# Minibinder design against a response regulatory domain-containing protein

The target is a bacterial response regulatory domain-containing protein.

Target sequence: MAGRKILVIDDSKVIRVRVREMLPPGNFEVLEAKDGKEGLEFVQKEHPNLIMLDFLLPKLSGWDVFQRIQADETLRRIPLVLMSGRKEEVTEKISEPFQYFEFIEKPFEKNQLISAIKLAFQKANLPRPPLSTPGTPAPTSAPAPQVSHAGDATDIAAIKAQMDTMQAELDALKKQVLQLKRFIQGKLK

Starting binder sequence: SIYDILRAILRYEFIQRIRVLYELLQILIEFAREMRGVDHEEYRRMFRRILRRMRRIIRAARRFRRRNFPPDRELERIFDFMEREVERLLRR

Folding the sequences together gives this model.
Amino acid sequence: MAGRKILVIDDSKVIRVRVREMLPPGNFEVLEAKDGKEGLEFVQKEHPNLIMLDFLLPKLSGWDVFQRIQADETLRRIPLVLMSGRKEEVTEKISEPFQYFEFIEKPFEKNQLISAIKLAFQKANLPRPPLSTPGTPAPTSAPAPQVSHAGDATDIAAIKAQMDTMQAELDALKKQVLQLKRFIQGKLK
Amino acid sequence: SIYDILRAILRYEFIQRIRVLYELLQILIEFAREMRGVDHEEYRRMFRRILRRMRRIIRAARRFRRRNFPPDRELERIFDFMEREVERLLRR
């Protein structure tokens, strides 16, 4: 079972270490990139579950990396947090409100990082216009407040187990649909 | 808390699975349109089997959302649509 990959693209080792320290061990595999070129290579090769992207990067700027990600229908759906020491550097390029990604200003505390990651996952599911063709409606939802409850650790394990069962059922259903497609094509066309 | 992050991740992943389910239903709707007026027993048998499985998955997904995630008006509309379409296709 592949773990959840978090890619941190920041030329500051201090920031990369701090992000690793703020995230729970055992639930995440942290991939680190020290510049924009390496970062984009990891995005394309590893398909991370979350991207943390510094806006100012050597070699390929964070803005350039961001634009490359947003230009790809698959990559732009990856939850993303932009990081900057100055919010104005981001707002000069991207108008608020930030609809499909989250922003965090450096330096940040653990609670700020947790909140930004949570919101990034929520925003990544929002419906958005297709890049080149009109899309069909997709099952998406607006961000909703989520409330923590007692027993969260037990609840998470149970949710994960049920999700794995659902994935197996979806895989079986996909096979049946493909079999039917081949049947239609072979017998009736 | 860390559990807030984990729940947000799991909700995101759940919605991606619903997107797959919705896309598969769209394919089945297209098959029904293409096969309109065609009387082929093996096709009908396969099609109905797939629809009954999809109905079970949709219903299970809907209960799972209610137990584990906050109400979501748009997602409920999507579930309503999928259930109506599966029932409509099964009545044929």

All structures and binding effects described here are computed predictions, and none has been measured in a laboratory.

## Helix 1 and the loop that follows it

The first mutant carries F31->V in binder helix 1, where the phenylalanine lies against target V177, L180, K181 and I184. The variant comes out at parity in predicted affinity, so the starting design remains the running best. Valine reaches only target L180 and K181, but binder I27, L28 and V38 pick up contacts along the same target helix, while binder M35, H40 and E42 each give one up. This redistribution may make up for the missing ring.

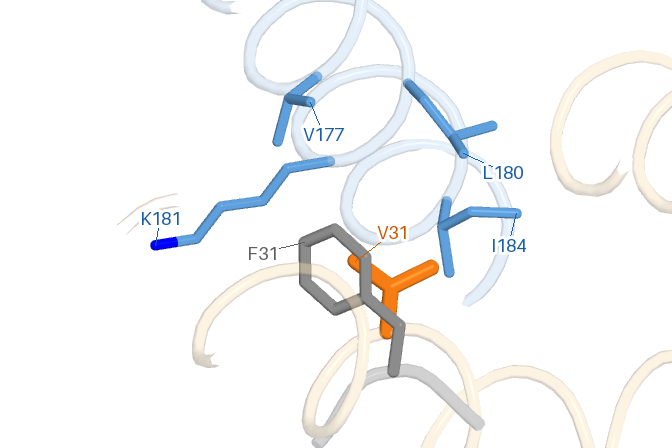
Binder F31->V beside target V177, L180, K181 and I184, with the old side chain in gray, the new one in orange and target residues in blue. The close-ups each come from a single predicted structure, whose polar contacts are dashed; the text counts only contacts that most of the models share.

R19->E reverses the charge of a helix 1 residue that touches target P139 and sits near the likewise positive target R77. The substitution seems to leave predicted affinity intact and is not kept. Glutamate finds no lasting partner, and the binder shifts, with its S1 and Y3 forming hydrogen bonds to target D152 and N125 while its I2, I5 and I9 lose packing. Any relief of charge repulsion may be cancelled by those losses.

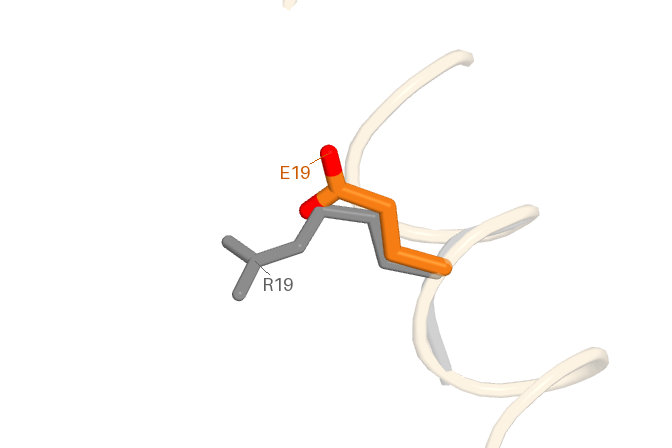
Binder R19->E, with the old binder laid onto the new pose and no target residue near enough to draw.

I27->V + E34->D shortens two helix 1 side chains: I27 rests on target V177, and E34 only grazes target I184. Computed binding to the target is unaltered, and the running best stays. V27 now just brushes target V177, and D34 has no stable contact. Neither original contact appears to contribute much.

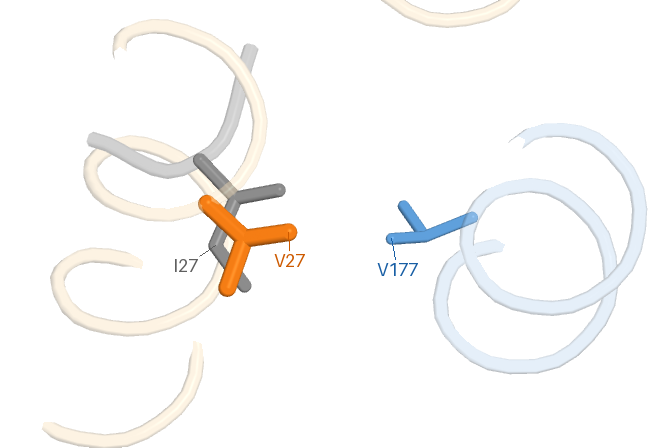
Binder I27->V next to target V177.

F14->L + H40->N alters a helix 1 ring that sits on target M163 and M166, and a loop histidine that meets target F183 and L188. With this pair on the binder, predicted affinity increases relative to the running best, and both substitutions are carried forward. L14 retains both methionines, while N40 retains only target F183. Elsewhere, binder A61 gains target M166 and binder I27 leaves target V177. The smaller leucine may let helix 2 settle closer to the methionines, but neither substitution is tested alone, so the credit cannot be divided.

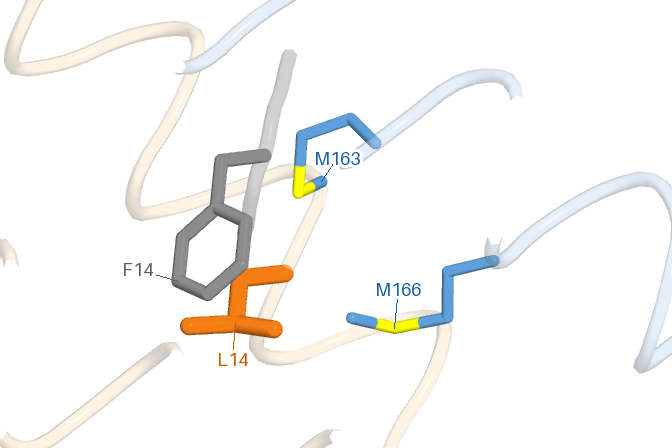
Binder F14->L against target M163 and M166.

## The middle of the long target helix and the binder's N-terminus

I57->M sits in binder helix 2, where isoleucine contacts target E169 and L173. The predicted result is parity in affinity, and isoleucine stays. Methionine keeps both partners and also reaches target L170. The added contact may be offset by the cost of ordering a more flexible side chain.

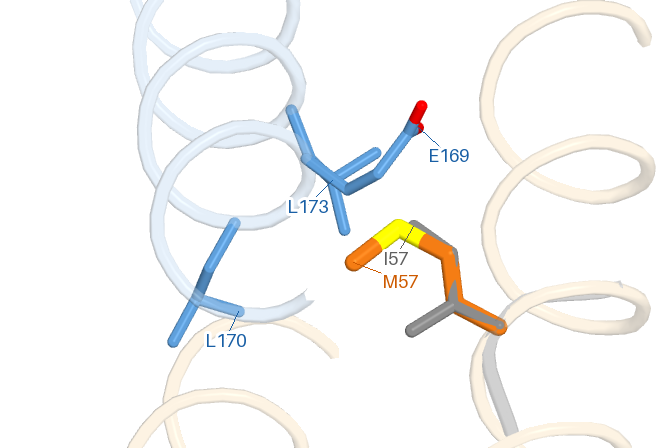
Binder I57->M with target E169, L170 and L173, the old binder laid onto the new pose.

Y3->F removes the hydroxyl from a residue in the binder's N-terminal loop that lies against target D152, A153 and I156. Modelled affinity appears unaffected, and the substitution is not adopted. Phenylalanine holds only target I156, which suggests that the contacts with D152 and A153 add little in this pose.

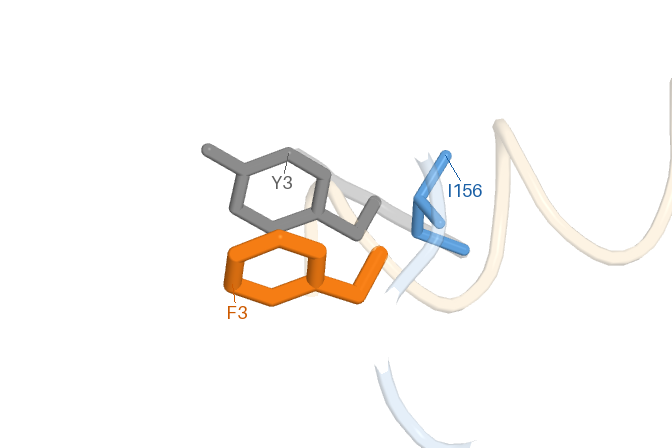
Binder Y3->F beside target I156, with the old binder superposed on the new pose.

I2->N + L24->Y changes a loop residue with no steady partner in the running best, along with a helix 1 leucine that meets target L173, K174 and V177. The computation gives unaltered binding, so neither is kept. N2 lightly touches target N49, P79 and F121, while Y24 keeps target K174 and V177 but loses L173. The pose shifts, bringing binder I5 onto target R4, F28 and N49 and taking binder R7 and L10 off target I156. Gains and losses may balance, although the separate effects of the two substitutions are unknown.

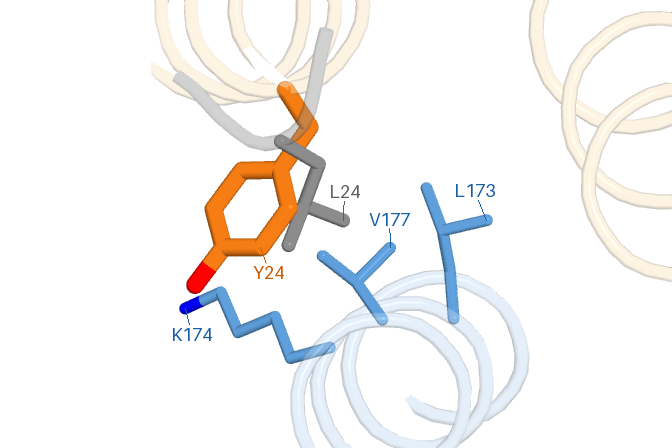
Binder L24->Y with target L173, K174 and V177.

I2->P changes only that loop isoleucine, which has no stable contact with the target. Predicted affinity rises relative to the running best, and P2 is carried forward. Proline itself merely skims target N49 and F121, but the pose moves: binder Y3 forms a hydrogen bond to target N125, and binder I5 settles on target R4 and F28. Some packing against target A153 and I156 is lost.

Proline restricts the backbone and may favor a loop shape that presents its neighbors well. The mutant containing N2 makes similar I5 contacts without a predicted gain, so either proline adds something of its own or L24->Y masks a benefit there.

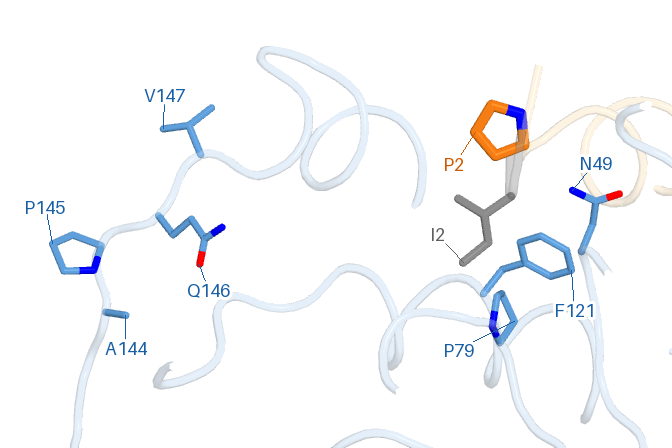
Binder I2->P among target N49, P79, F121 and the stretch from A144 to V147.

I57->M is now tried with P2 in place, the isoleucine again lying against target E169 and L173. This variant gives a loss of predicted affinity and is dropped. Methionine adds target L170 as before, and the binder's N-terminal region gains contacts with target H149, D152 and I156. However, binder R53 loses its salt bridge to target E169, and binder A61 leaves target M166. Since the same substitution is neutral in the earlier setting, these neighboring losses are a likelier cause than methionine's own contacts.

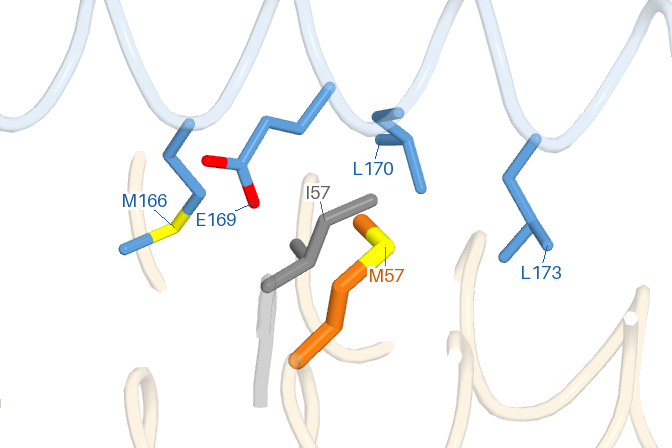
Binder I57->M with target M166, E169, L170 and L173.

L10->Y places an aromatic ring in helix 1, where leucine touches only target I159. The substitution seems to enhance predicted affinity and joins the running best. Tyrosine keeps target I159 and extends to K118 and K160, spanning two target helices. Binder S1, P2 and Y3 gain contacts with target D152, H149 and A153, respectively, while binder I9 leaves target P24. A broad ring suits the nonpolar stems of lysines, and its hydroxyl is compatible with their charged tips, which plausibly explains the gain.

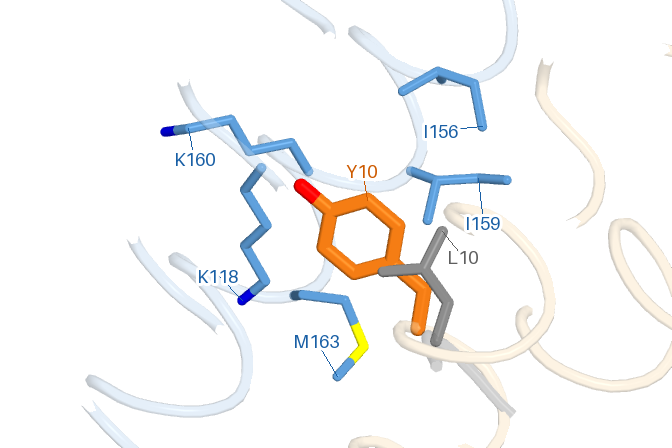
Binder L10->Y amid target K118, I156, I159, K160 and M163.

## The contact face of helix 2

F64->M replaces a helix 2 ring that covers target I159, Q162, M163 and M166. Binding is computed to be unaltered, and phenylalanine remains. Methionine keeps all of these except M166, while binder R53 gains target A172 and binder R56 forms a salt bridge with target E169. A flexible hydrophobic chain seems adequate here, perhaps helped by those additions.

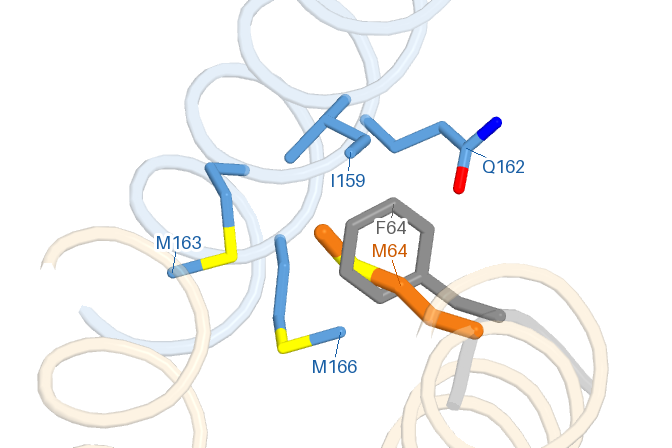
Binder F64->M facing target I159, Q162, M163 and M166.

I50->A trims a side chain that nestles against target Q176, V177 and L180. Predicted affinity matches the running best, which is retained. Alanine makes only glancing contact with target L173, Q176 and L180, but binder I27 and L28 close onto target V177. As with F31->V, neighboring hydrophobic residues appear able to cover for a smaller side chain.

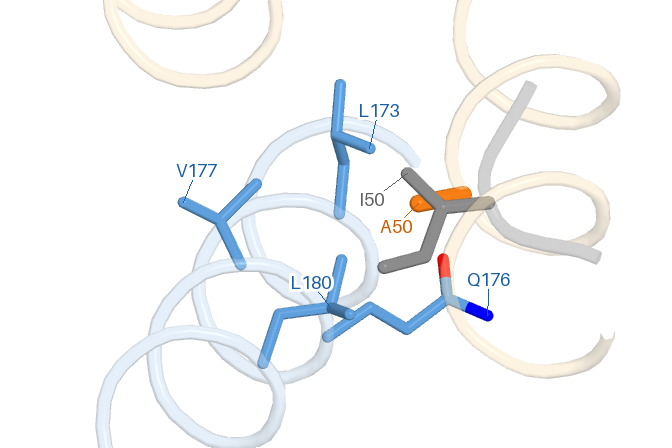
Binder I50->A opposite target L173, Q176, V177 and L180.

I57->M returns on the design containing Y10, where isoleucine still contacts target E169 and L173. The variant shows parity in predicted affinity and is not kept. Methionine again adds target L170 and binder A61 again loses target M166, but this time there is no loss of the R53 salt bridge. Across the I57->M mutants, losing that bridge is what sets the weaker prediction apart on this helix, which suggests that it matters without proving it.

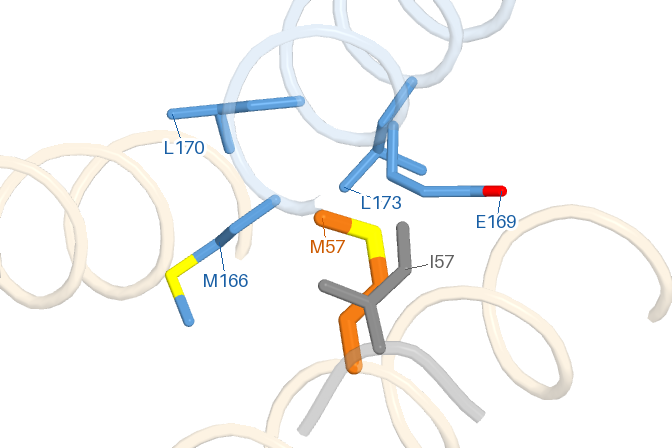
Binder I57->M near target M166, E169, L170 and L173.

## The first half of helix 1 and the adjacent end of helix 2

L6->Q + R17->H alters two helix 1 positions. L6 lies among target K118, F121 and I156, while R17 runs along target M163, M166, Q167 and L170 and forms a hydrogen bond to Q167. The pair seems to diminish predicted affinity sharply and is discarded.

Q6 keeps target I156 and bonds to the backbone of target P25, but leaves K118 and F121. H17 retains the methionines and target L170 but loses Q167. The pose shifts, and binder S1, P2 and Y3 lose target D152, H149 and F121, respectively. A polar amide in a largely nonpolar site could be responsible, as could a side chain too short to reach Q167, or both.

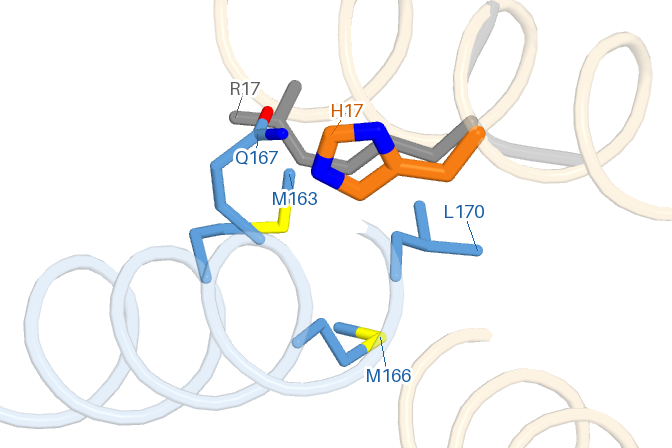
Binder R17->H with target M163, M166, Q167 and L170, the old binder laid onto the new pose.

L21->V + N68->I changes a helix 1 leucine resting on target L170 and a helix 2 asparagine touching target I159. Computed binding is unchanged, and the running best stands. V21 scarcely reaches target L170, while I68 keeps target I159. Binder L24 and F64 lose target K174 and M166, and binder R53 gains target A172. A better hydrophobic match at position 68 might offset looser packing at 21, or both positions may simply be tolerant.

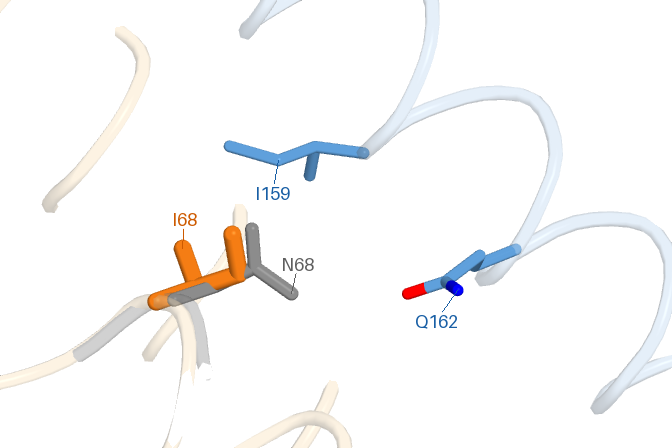
Binder N68->I beside target I159 and Q162.

Y10->E + Y12->V replaces two helix 1 tyrosines. Y10 spans target K118, I159 and K160, and Y12 lies on target P24 and P25 with a hydrogen bond to target K110. Predicted affinity falls far below that of the running best, and both tyrosines stay. E10 touches only target I159 and forms no salt bridge with either lysine, despite its opposite charge. V12 keeps only target P24. New contacts elsewhere, including a salt bridge from binder D4 to target R4, do not compensate. Lost aromatic surface is a likely cause, though the share of each position is unknown.

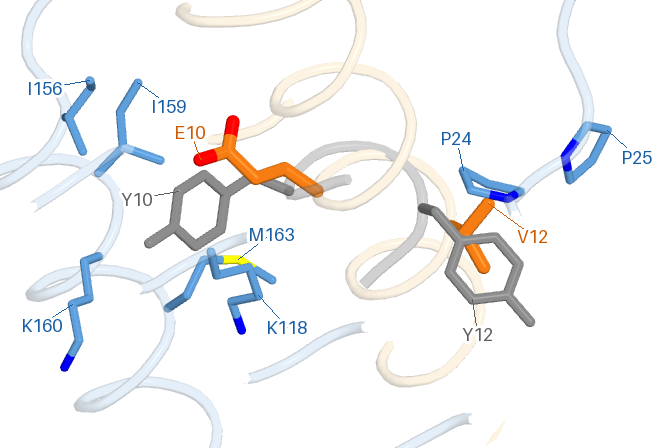
Binder Y10->E + Y12->V with target P24, P25, K118, I156, I159, K160 and M163.

## The whole interface

The best design overall carries I2->P + L10->Y + F14->L + H40->N. It is predicted to bind far better than the starting design, and its interface is modelled with confidence.

Final binder sequence: SPYDILRAIYRYELIQRIRVLYELLQILIEFAREMRGVDNEEYRRMFRRILRRMRRIIRAARRFRRRNFPPDRELERIFDFMEREVERLLRR

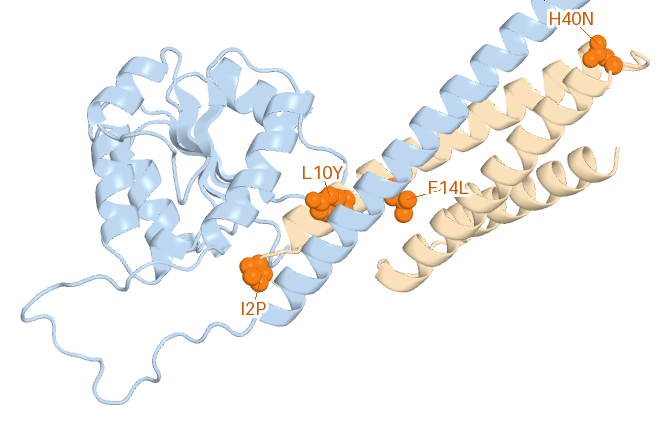
The final complex, with the target in pale blue, the binder in pale orange and the side chains that differ from the start as orange spheres.

The predictions favor a binder whose N-terminal region joins the target surface around K118 and F121 to the long helix around I156 to K160. Proline at binder position 2 and tyrosine at 10 have the clearest support, since each improves predicted affinity alone. Leucine at 14 and asparagine at 40 are favored as a pair. A hydrophobic residue at 6, a tyrosine at 12 against the target prolines, and an arginine at 17 reaching target Q167 also look worth keeping, although that evidence comes from paired substitutions.

Farther along the target helix, from M163 to I184, the models favor a continuous hydrophobic face, with binder R53 pairing with target E169 at its edge. Binder positions 31, 50 and 64 each accept a smaller or more flexible nonpolar residue with no predicted gain or loss. Isoleucine is the safer choice at 57, where methionine's extra contact never improves the prediction. Above all, the predictions argue against making position 6 polar while shortening 17, and against removing the rings at 10 and 12 together, even when a replacement offers a charge complementary to the nearby target lysines.